# Reshaping an antibody against a head decoration protein

The starting design is an antibody Fv, a pair of heavy and light variable domains, that sits across strands, loops and helices of a head decoration protein from Hyphomicrobiales. All structures and binding effects here are computed, not measured.

Target sequence: MATTFESPVYPSDWLKHEADSYYSRDTAIIASGSGLLVSGTVLAQVSATGKYVPAAATGSDGSQIATAILLTPVDATASDAPAVIVARHAIVSHAGLTYGSTITDATKRAAAHGQLKAAGILVRQGA

Starting design: VH: EVTLKESGPALVKPTQTLTLTCTFSGFSLPIGHISVGWIRQPPGKALEWLANIRTNGYKSYNPSLKNRLTISKDTSKNQVVLTMTNMDPVDTATYYCARILRRVLAVWGQGTMVTVSS VL: DIQMTQSPSSLSASVGDRVTITCLASEDIYDALAWYQQKPGKAPKLLIYAAEYLESGVPSRFSGSGSGTDYTLTISSLQPEDFATYYCQQYFSSSWTFGGGTKVEIK

The predicted pose of the binder on its target:
């Protein structure tokens, strides 16, 4: 049996509480070209397509605004990939989150956390 | 470009059930992956939210109207459908559907006026 | 339900004026606030989401601010085309609510 991910991240590594999983979660399409994404990846929704990508530090297409967290790991390297996301009303651990390549420092991570707050996704420090 | 269009009867008698449809064009995703909301506006009055349906099928309704509203997706017709039972003249309004993107009502249809009178 | 109280209900201002509109939530909505513009006979148009972020294509004279329960839409230099009714809306809870609207009239 082939394992597709080294050092897997499980939802319990970052998802500490959610209001109601049917309400808090949603289904999403992760856009082709996003690569291999682990559970806990901070996501944004592209306005033109409605597809999700790893959140970016800057931009104008909607990718610059963190809105969700990837629940199910996906491989969106060559094609769009269906996924489950945490879209609203959850408490998550900072330590378990994964960021896209442009969110490179504590200031940019704090900006992403503020954006997730508008979804009712509260990022807590510590384990 | 994404567009939405509402359709349904312009006139409904009191006590009848209103059925409205929202039809989509220019979308890059199938309707099963699109979240939609319904909003109404009585003439000269404020906007009032009615219902949402999310991509995972989760439905939420305005609590004051919940017993009268049903929202659903018809994937075979590429439509979102809203029904509202027991119509009354106070329900006279323009009814809008809108696409939910980034958790907000990002793209609105043009609206359809529904008059409830005998 | 989270009640949204919008003020003023109407205002008159001159071209070039700075205009502010306030929106008060009955409880914390965690910046889950949108602003919409509606011109007579037209559907509403999204201006601002997450309290402060401009929707694509919205002029930079529009800005949003606030936190907690208190939110503000500002038009820094009013233009003739800004003549409309403005609505705030919370999307924090599962039950969405709009403010009562603010009609902006040009003197």
């Amino acid at each position: 049996m082939a394992t597709t991910f080294e050092s897997p991240v499980y939802p319990s590594d970052w998802l500490k509480h959610e209001a109601d999983s049917y309400y808090s979660r949603d289904t999403a399409i992760i856009a082709s070209g996003s690569g291999l994404l682990v559970s806990g990846t901070v996501l944004a929704q592209v306005s033109a397509t409605g597809k999700y990508v790893p959140a970016a530090a800057t931009g104008s297409d909607g990718s610059q605004i963190a809105t969700a967290i990837l629940l199910t790991p996906v491989d969106a390297t060559a094609s769009d990939a269906p996924a489950v996301i945490v879209a609203r009303h959850a408490i998550v651990s900072h330590a378990g989150l994964t960021y896209g390549s442009t969110i490179t420092d504590a200031t940019k991570r704090a900006a992403a956390h503020g954006q997730l707050k508008a979804a009712g996704i509260l990022v807590r420090q510590g384990a | 470009e994404v567009t939405l269009k509402e359709s349904g009867p312009a006139l409904v008698k009191p006590t009848q059930t209103l059925t409205l449809t929202c039809t989509f064009s220019g979308f890059s995703l199938p309707i099963g992956h699109i979240s939609v909301g319904w909003i109404r506006q009585p003439p000269g009055k404020a906007l009032e939210w009615l219902a949402n349906i999310r991509t995972n099928g989760y439905k939420s309704y305005n609590p004051s109207l919940k017993n009268r509203l049903t929202i659903s997706k018809d994937t075979s017709k590429n439509q979102v459908v809203l029904t509202m039972t027991n119509m009354d003249p106070v329900d006279t309004a323009t009814y809008y559907c809108a696409r939910i993107l980034r958790r907000v009502l990002a793209v609105w249809g043009q609206g359809t006026m529904v008059t409830v009178s005998s | 339900d989270i009640q949204m109280t919008q003020s003023p209900s109407s205002l008159s201002a001159s071209v070039g004026d700075r205009v502010t509109i306030t929106c008060l939530a009955s409880e914390d909505i965690y910046d889950a606030l949108a602003w919409y513009q509606q011109k007579p006979g037209k559907a509403p148009k999204l201006l601002i989401y997450a309290a402060e972020y401009l929707e694509s294509g919205v002029p930079s004279r529009f800005s949003g601010s606030g936190s907690g329960t208190d939110y503000t839409l500002t038009i820094s230099s009013l233009q003739p085309e800004d003549f409309a009714t403005y609505y705030c809306q919370q999307y924090f809870s599962s039950s969405w609510t709009f403010g009562g609207g603010t009609k902006v009239e040009i003197k």

Numbering runs sequentially along each chain, not by an antibody scheme. Heavy L29 rests against target I29, G50 and K51, while heavy T55 and N56 hydrogen-bond to the target strand around D26. Heavy CDR3 reaches target Q45 and S47, and heavy R54 and R103 both lie near the positive target R88. The light chain meets target Y23, I65, H89 and the helix around K117.

## Light S94R

Is the light S94R variant predicted to bind more tightly or more loosely than the start? More tightly, and it becomes the running best. Serine and arginine both lean on target Y23. The longer side chain may cover that ring better, but the contacts don't explain the gain.

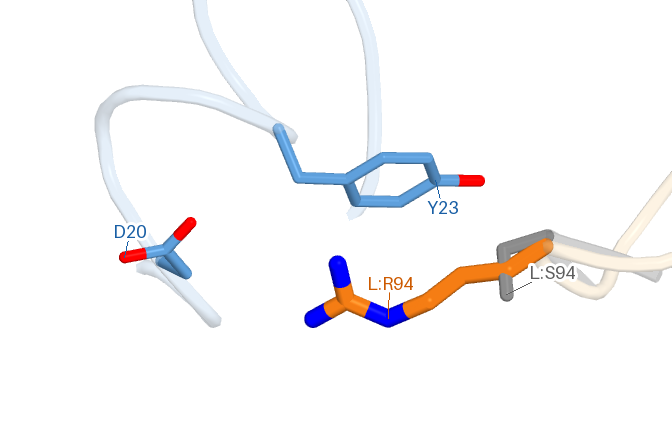
Light S94R near target D20 and Y23, with the old side chain gray, the new one orange and target residues blue. Only one of the repeated predictions is pictured each time, with dashes for its possible hydrogen bonds; the discussion ignores those that don't recur across predictions.

## Heavy S28D, V36A and N56S

Do heavy S28D, V36A and N56S tend to improve or spoil predicted binding? They improve it, and all carry forward.

Heavy D28 still touches target T49 but gives up serine's hydrogen bond to its backbone. Heavy position 36 has no lasting target contact either way. Heavy S56 hydrogen-bonds to target D26, as heavy T55 stops doing so, and drops asparagine's bonds to the backbone of target Y22 and R25. Serine may fit this strand more comfortably, though no substitution can be credited alone.

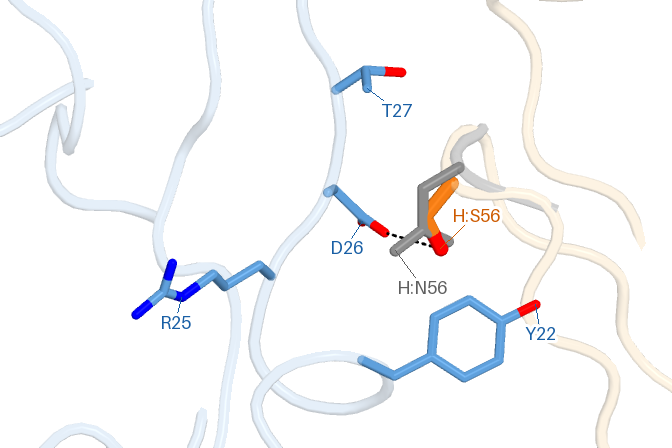
Heavy N56S beside target Y22, R25, D26 and T27.

## Heavy D28S, L29E and S56N with light R94S

Would heavy D28S, L29E and S56N with light R94S make the modelled binder worse or better? Far worse, with no reliable placement on the target. Three substitutions simply restore starting residues, so suspicion falls on heavy L29E. It puts a charge where leucine lay against target I29, G50 and K51, probably sacrificing a hydrophobic contact.

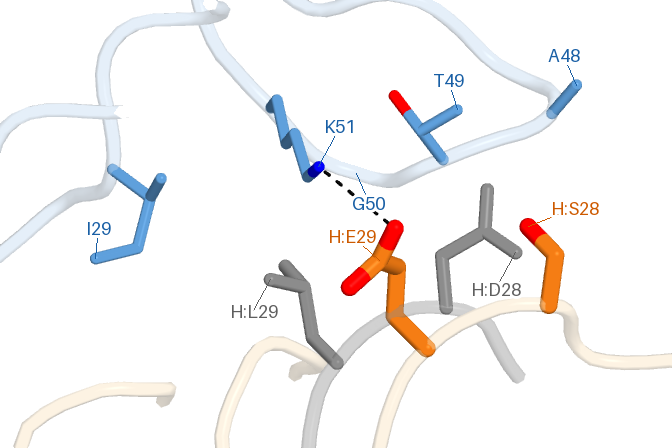
Heavy L29E and D28S near target I29, T49, G50 and K51.

## Heavy D28S and L101K with light S93R and R94W

If we introduce heavy D28S and L101K with light S93R and R94W, should we expect improvement? No, expect a steep decline and an uncertain binding position.

In the running best, heavy L101 fits against target Q45 and S47, and light S93 only grazes target Y23 and H89. Long, charged replacements may suit neither spot, and tryptophan could crowd target Y23, but these effects can't be separated.

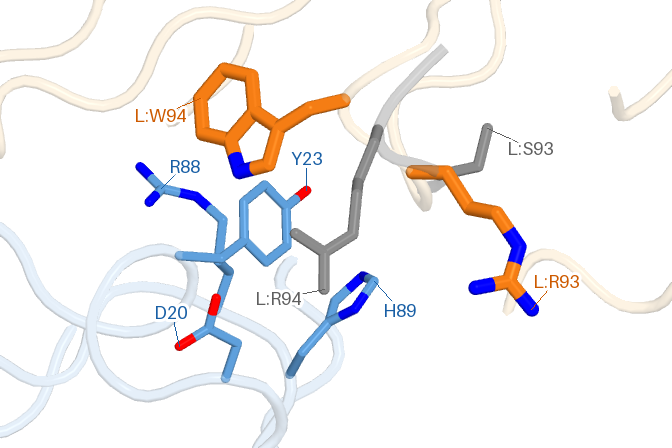
Light R94W and S93R, overlaid on the earlier design's pose, near target D20, Y23, R88 and H89.

## Heavy D28F and T55V

What do heavy D28F and T55V do to predicted binding? They weaken it sharply, leaving no dependable complex. Heavy T55 hydrogen-bonds with target T27, and valine keeps its shape while removing its hydroxyl. That loss is a plausible cause, as is a bulky phenylalanine where heavy D28 meets target T49.

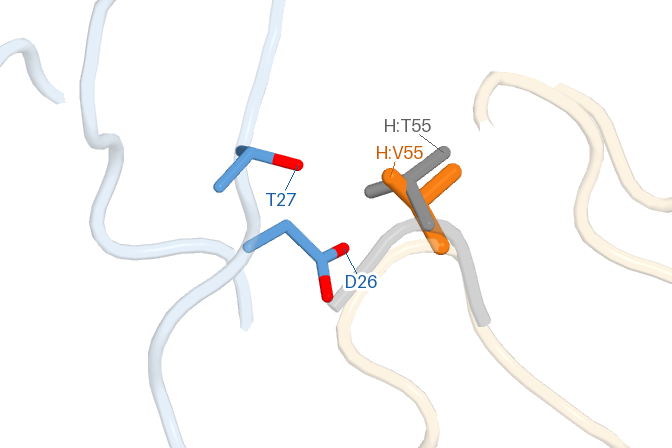
Heavy T55V beside target D26 and T27.

## Heavy L29R, R54Y and T55S with light R94D

Do heavy L29R, R54Y and T55S with light R94D strengthen the binder's hold? No, predicted binding gets weaker, and the binder shifts.

Heavy R29 trades leucine's packing for a salt bridge to target D80, close to the like-charged target K51. Heavy Y54 meets target R88 without arginine's repulsion, heavy S55 still bonds to target T27, and light D94 leaves target Y23 to bond with target H89. Heavy CDR2 gains contacts, but light D31 loses its salt bridge to target K117. The new pairings apparently don't repay what is lost.

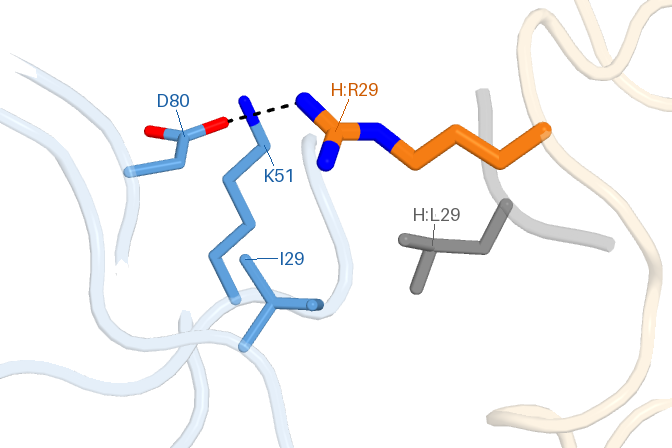
Heavy L29R near target I29, K51 and D80, with the earlier binder overlaid on the variant's pose.

## Heavy T55H with light Y30S

Relative to the running best, is the variant with heavy T55H and light Y30S tighter or looser? Much looser in the prediction, which finds no convincing fit. Histidine may be too large where heavy T55 bonds to target T27, while serine removes the light-chain ring that lies against target K117 and L122. Either could be responsible.

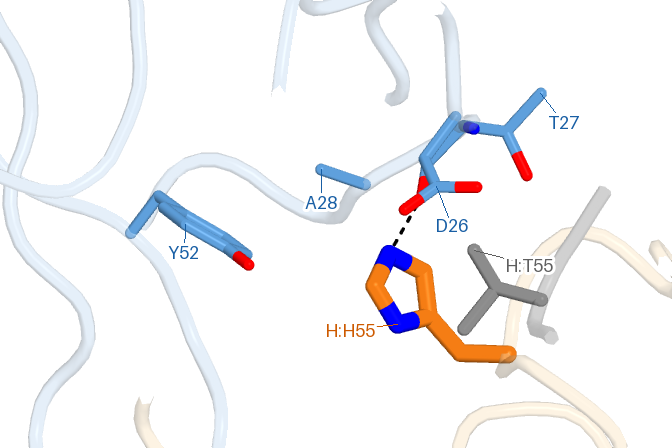
Heavy T55H near target D26, T27, A28 and Y52.

## Heavy T55S, Y58R and R102L with light R94Y

Do heavy T55S, Y58R and R102L with light R94Y help or spoil computed binding? They spoil it badly, and the new contacts can't be trusted.

Heavy Y58 and light R94 both sit against target Y23, so replacing them together may disturb that patch. Leucine also cannot reproduce the side-chain hydrogen bond from heavy R102 to target S47. Heavy T55S, which keeps its hydroxyl, is chemically the mildest change.

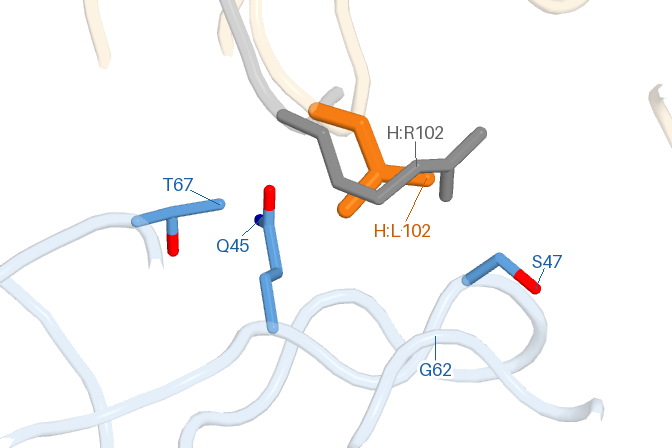
Heavy R102L near target Q45, S47, G62 and T67.

## Heavy D28S with light D31N and F92W

Would heavy D28S with light D31N and F92W make binding worse or better? Worse, by prediction. Heavy S28 regains its bond to the backbone of target T49, and light W92 keeps hold of target H89 while reaching target G120. Neutral light N31, however, loses the salt bridge to target K117 and merely brushes target A118. That is the most visible cost, though it isn't tested alone.

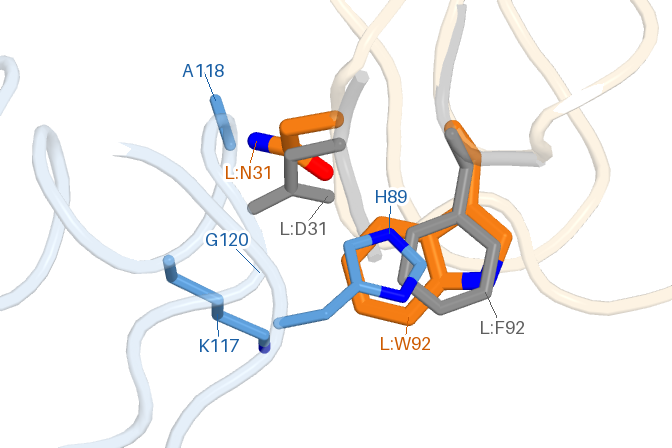
Light F92W and D31N near target H89, K117, A118 and G120.

## Heavy H33F

Should we expect heavy H33F to improve the binder? No, expect no meaningful change, so histidine stays. Phenylalanine extends the contact from target I29 to target T27 and A28, but heavy S56 loses its hydrogen bond to target D26. The gain and loss may cancel.

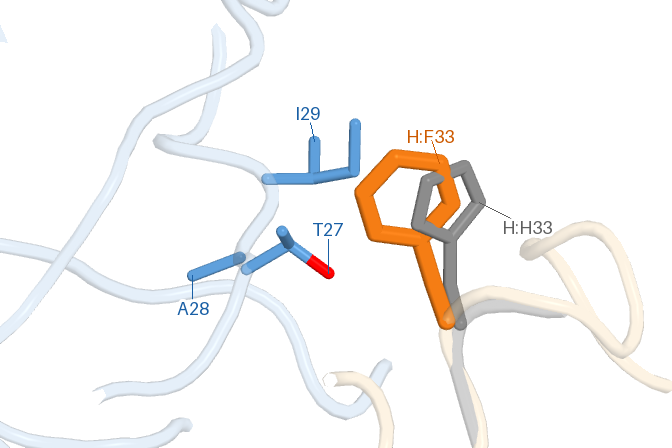
Heavy H33F beside target T27, A28 and I29.

## Heavy S56Y and R99Q with light F92P

What do heavy S56Y and R99Q with light F92P do to binding? They greatly weaken it in the model, leaving the pose unresolved.

Tyrosine may overfill the space where heavy S56 bonds to target D26. Light F92 uses its backbone to bond with target H89, and proline could distort that backbone as well as removing the aromatic ring. Heavy R99 only skims target T49 and G50, though it might help shape its loop.

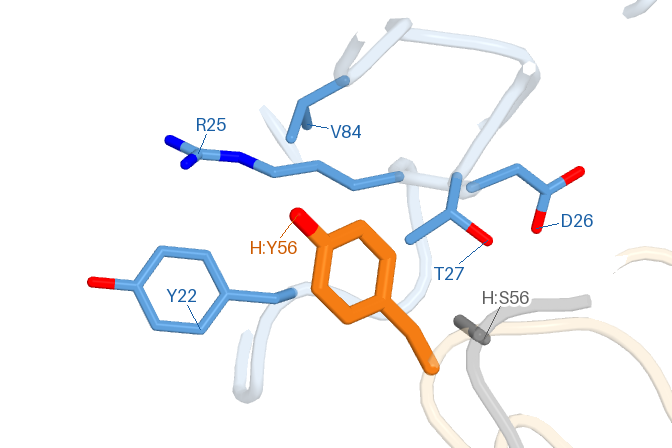
Heavy S56Y near target Y22, R25, D26, T27 and V84.

## Heavy R54D and S56W with light F92V and S93T

Do heavy R54D and S56W with light F92V and S93T strengthen the hold? No, computed binding is far weaker, with no credible docking. Aspartate looks like a natural partner for target R88, but any benefit is hidden. Once again, a large ring at heavy position 56 arrives alongside the loss of light F92 against target H89, making both suspects.

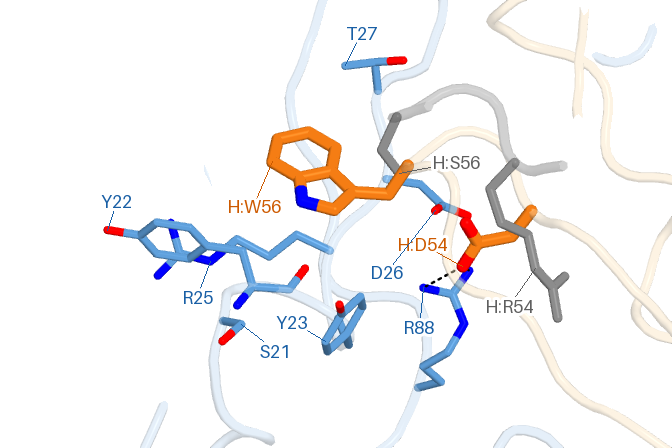
Heavy S56W and R54D near target Y22, Y23, D26 and R88.

## Heavy T55S and R102T

Is the variant with heavy T55S and R102T predicted to be tighter or looser than the running best? Tighter, and it takes over.

Heavy S55 keeps threonine's bonds with target T27 and adds to them, while neighboring heavy S56 settles against target D26 with a backbone hydrogen bond. Heavy T102 retains the backbone bond to target Q45 but lets go of target S47 and T67. Removing a methyl group may let heavy CDR2 sit closer, although either substitution could contribute.

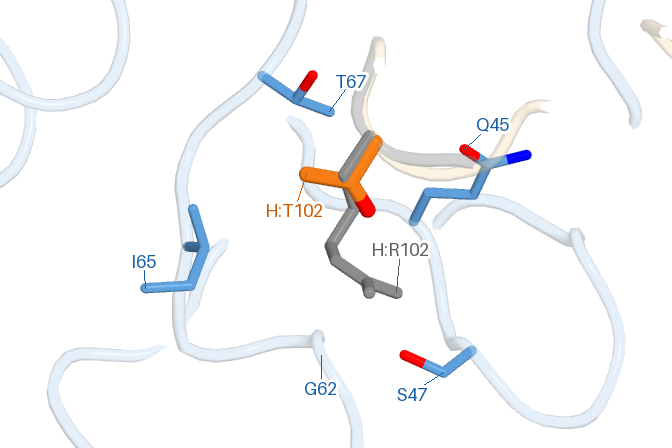
Heavy R102T near target Q45, S47, I65 and T67.

## Heavy L29Y and T102R

Do heavy L29Y and T102R tend to improve or spoil modelled binding? They tend to spoil it, so the running best stands.

Heavy Y29 still lies against target I29 and K51 and bonds to the backbone of target T49. Heavy R102 recovers its bond to target S47. Meanwhile, heavy D28 leaves target T49 for a salt bridge with target K51, near the negative target D80. Heavy S55 loses a bond to target T27, and light Y30 slips off target K117. These indirect losses may outweigh the local gains.

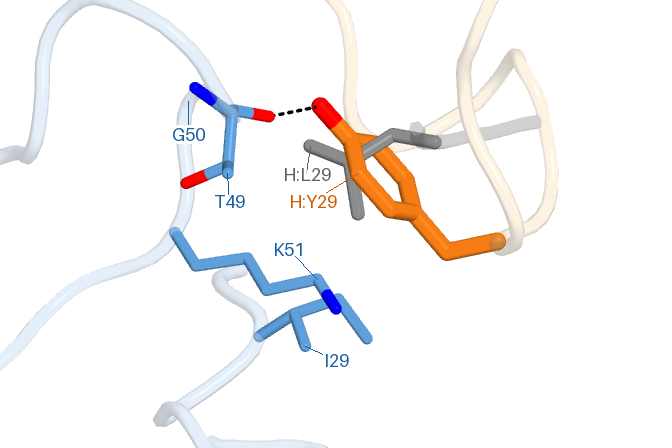
Heavy L29Y near target I29, T49, G50 and K51.

## Heavy L29Y, S35N, T102R and R103N

Would heavy L29Y, S35N, T102R and R103N make predicted binding worse or better? Better, and all are kept.

Heavy Y29 and R102 behave much as in the previous variant, which differs only in lacking the two asparagines, so that pair accounts for the turnaround. Heavy N35 hydrogen-bonds to target D26, which serine scarcely reaches. Heavy N103 exchanges arginine's contact with target A119 for hydrogen bonds to target R88 and the backbone of target A87. A neutral amide probably suits this positive neighborhood better, but each asparagine's share is unknown.

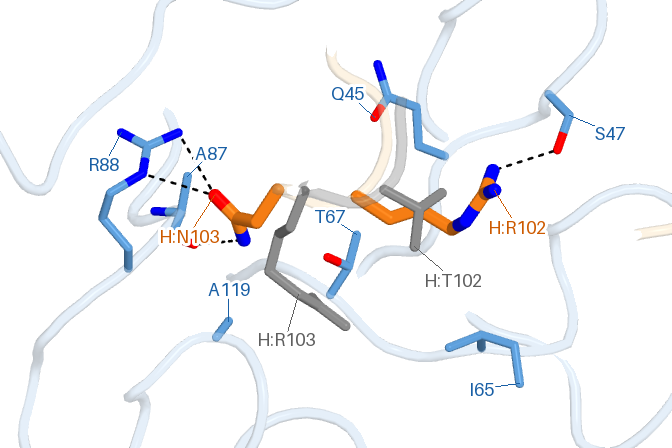
Heavy R103N and T102R near target Q45, S47, A87, R88 and A119.

## What this target wants from a binder

That last variant is the overall best, with a confidently modelled interface and far better predicted binding than the start. It carries heavy S28D, L29Y, S35N, V36A, T55S, N56S and R103N, plus light S94R.

Final design: VH: EVTLKESGPALVKPTQTLTLTCTFSGFDYPIGHINAGWIRQPPGKALEWLANIRSSGYKSYNPSLKNRLTISKDTSKNQVVLTMTNMDPVDTATYYCARILRNVLAVWGQGTMVTVSS VL: DIQMTQSPSSLSASVGDRVTITCLASEDIYDALAWYQQKPGKAPKLLIYAAEYLESGVPSRFSGSGSGTDYTLTISSLQPEDFATYYCQQYFSRSWTFGGGTKVEIK

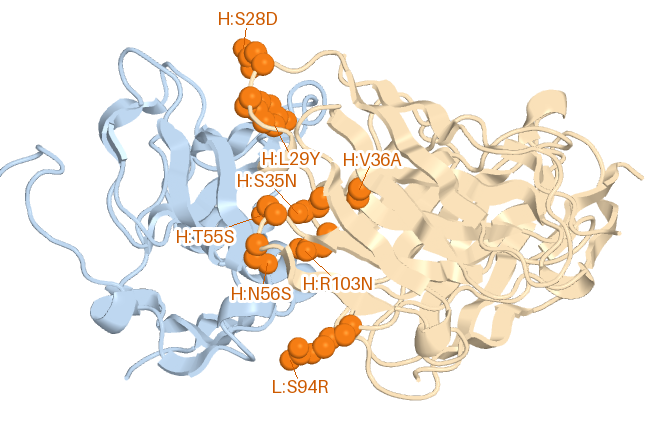
The final complex, with the target pale blue, the binder pale orange and side chains that differ from the start as orange spheres.

The predictions favor compact polar side chains along the target's Y22 to T27 stretch and beside its R88: serines at heavy 55 and 56, and asparagines at heavy 35 and 103. Around them, they favor leucine or, in the right company, tyrosine at heavy 29 against target I29, and arginine at light 94 against target Y23.

The best design also keeps heavy Y58 on target Y22 and Y23, heavy L101 on target Q45, light Y30 and D31 at target K117, and light F92 on target H89. Heavy 102 bonds to target Q45 through its backbone and accepts arginine or threonine, while heavy 33 tolerates histidine or phenylalanine.

The predictions disfavor charge at heavy 29, losing the hydroxyl at heavy 55, large rings at heavy 56, and stripping the light chain of its aromatic contacts or salt bridge. Each of these warnings is an inference from substitutions made in combination.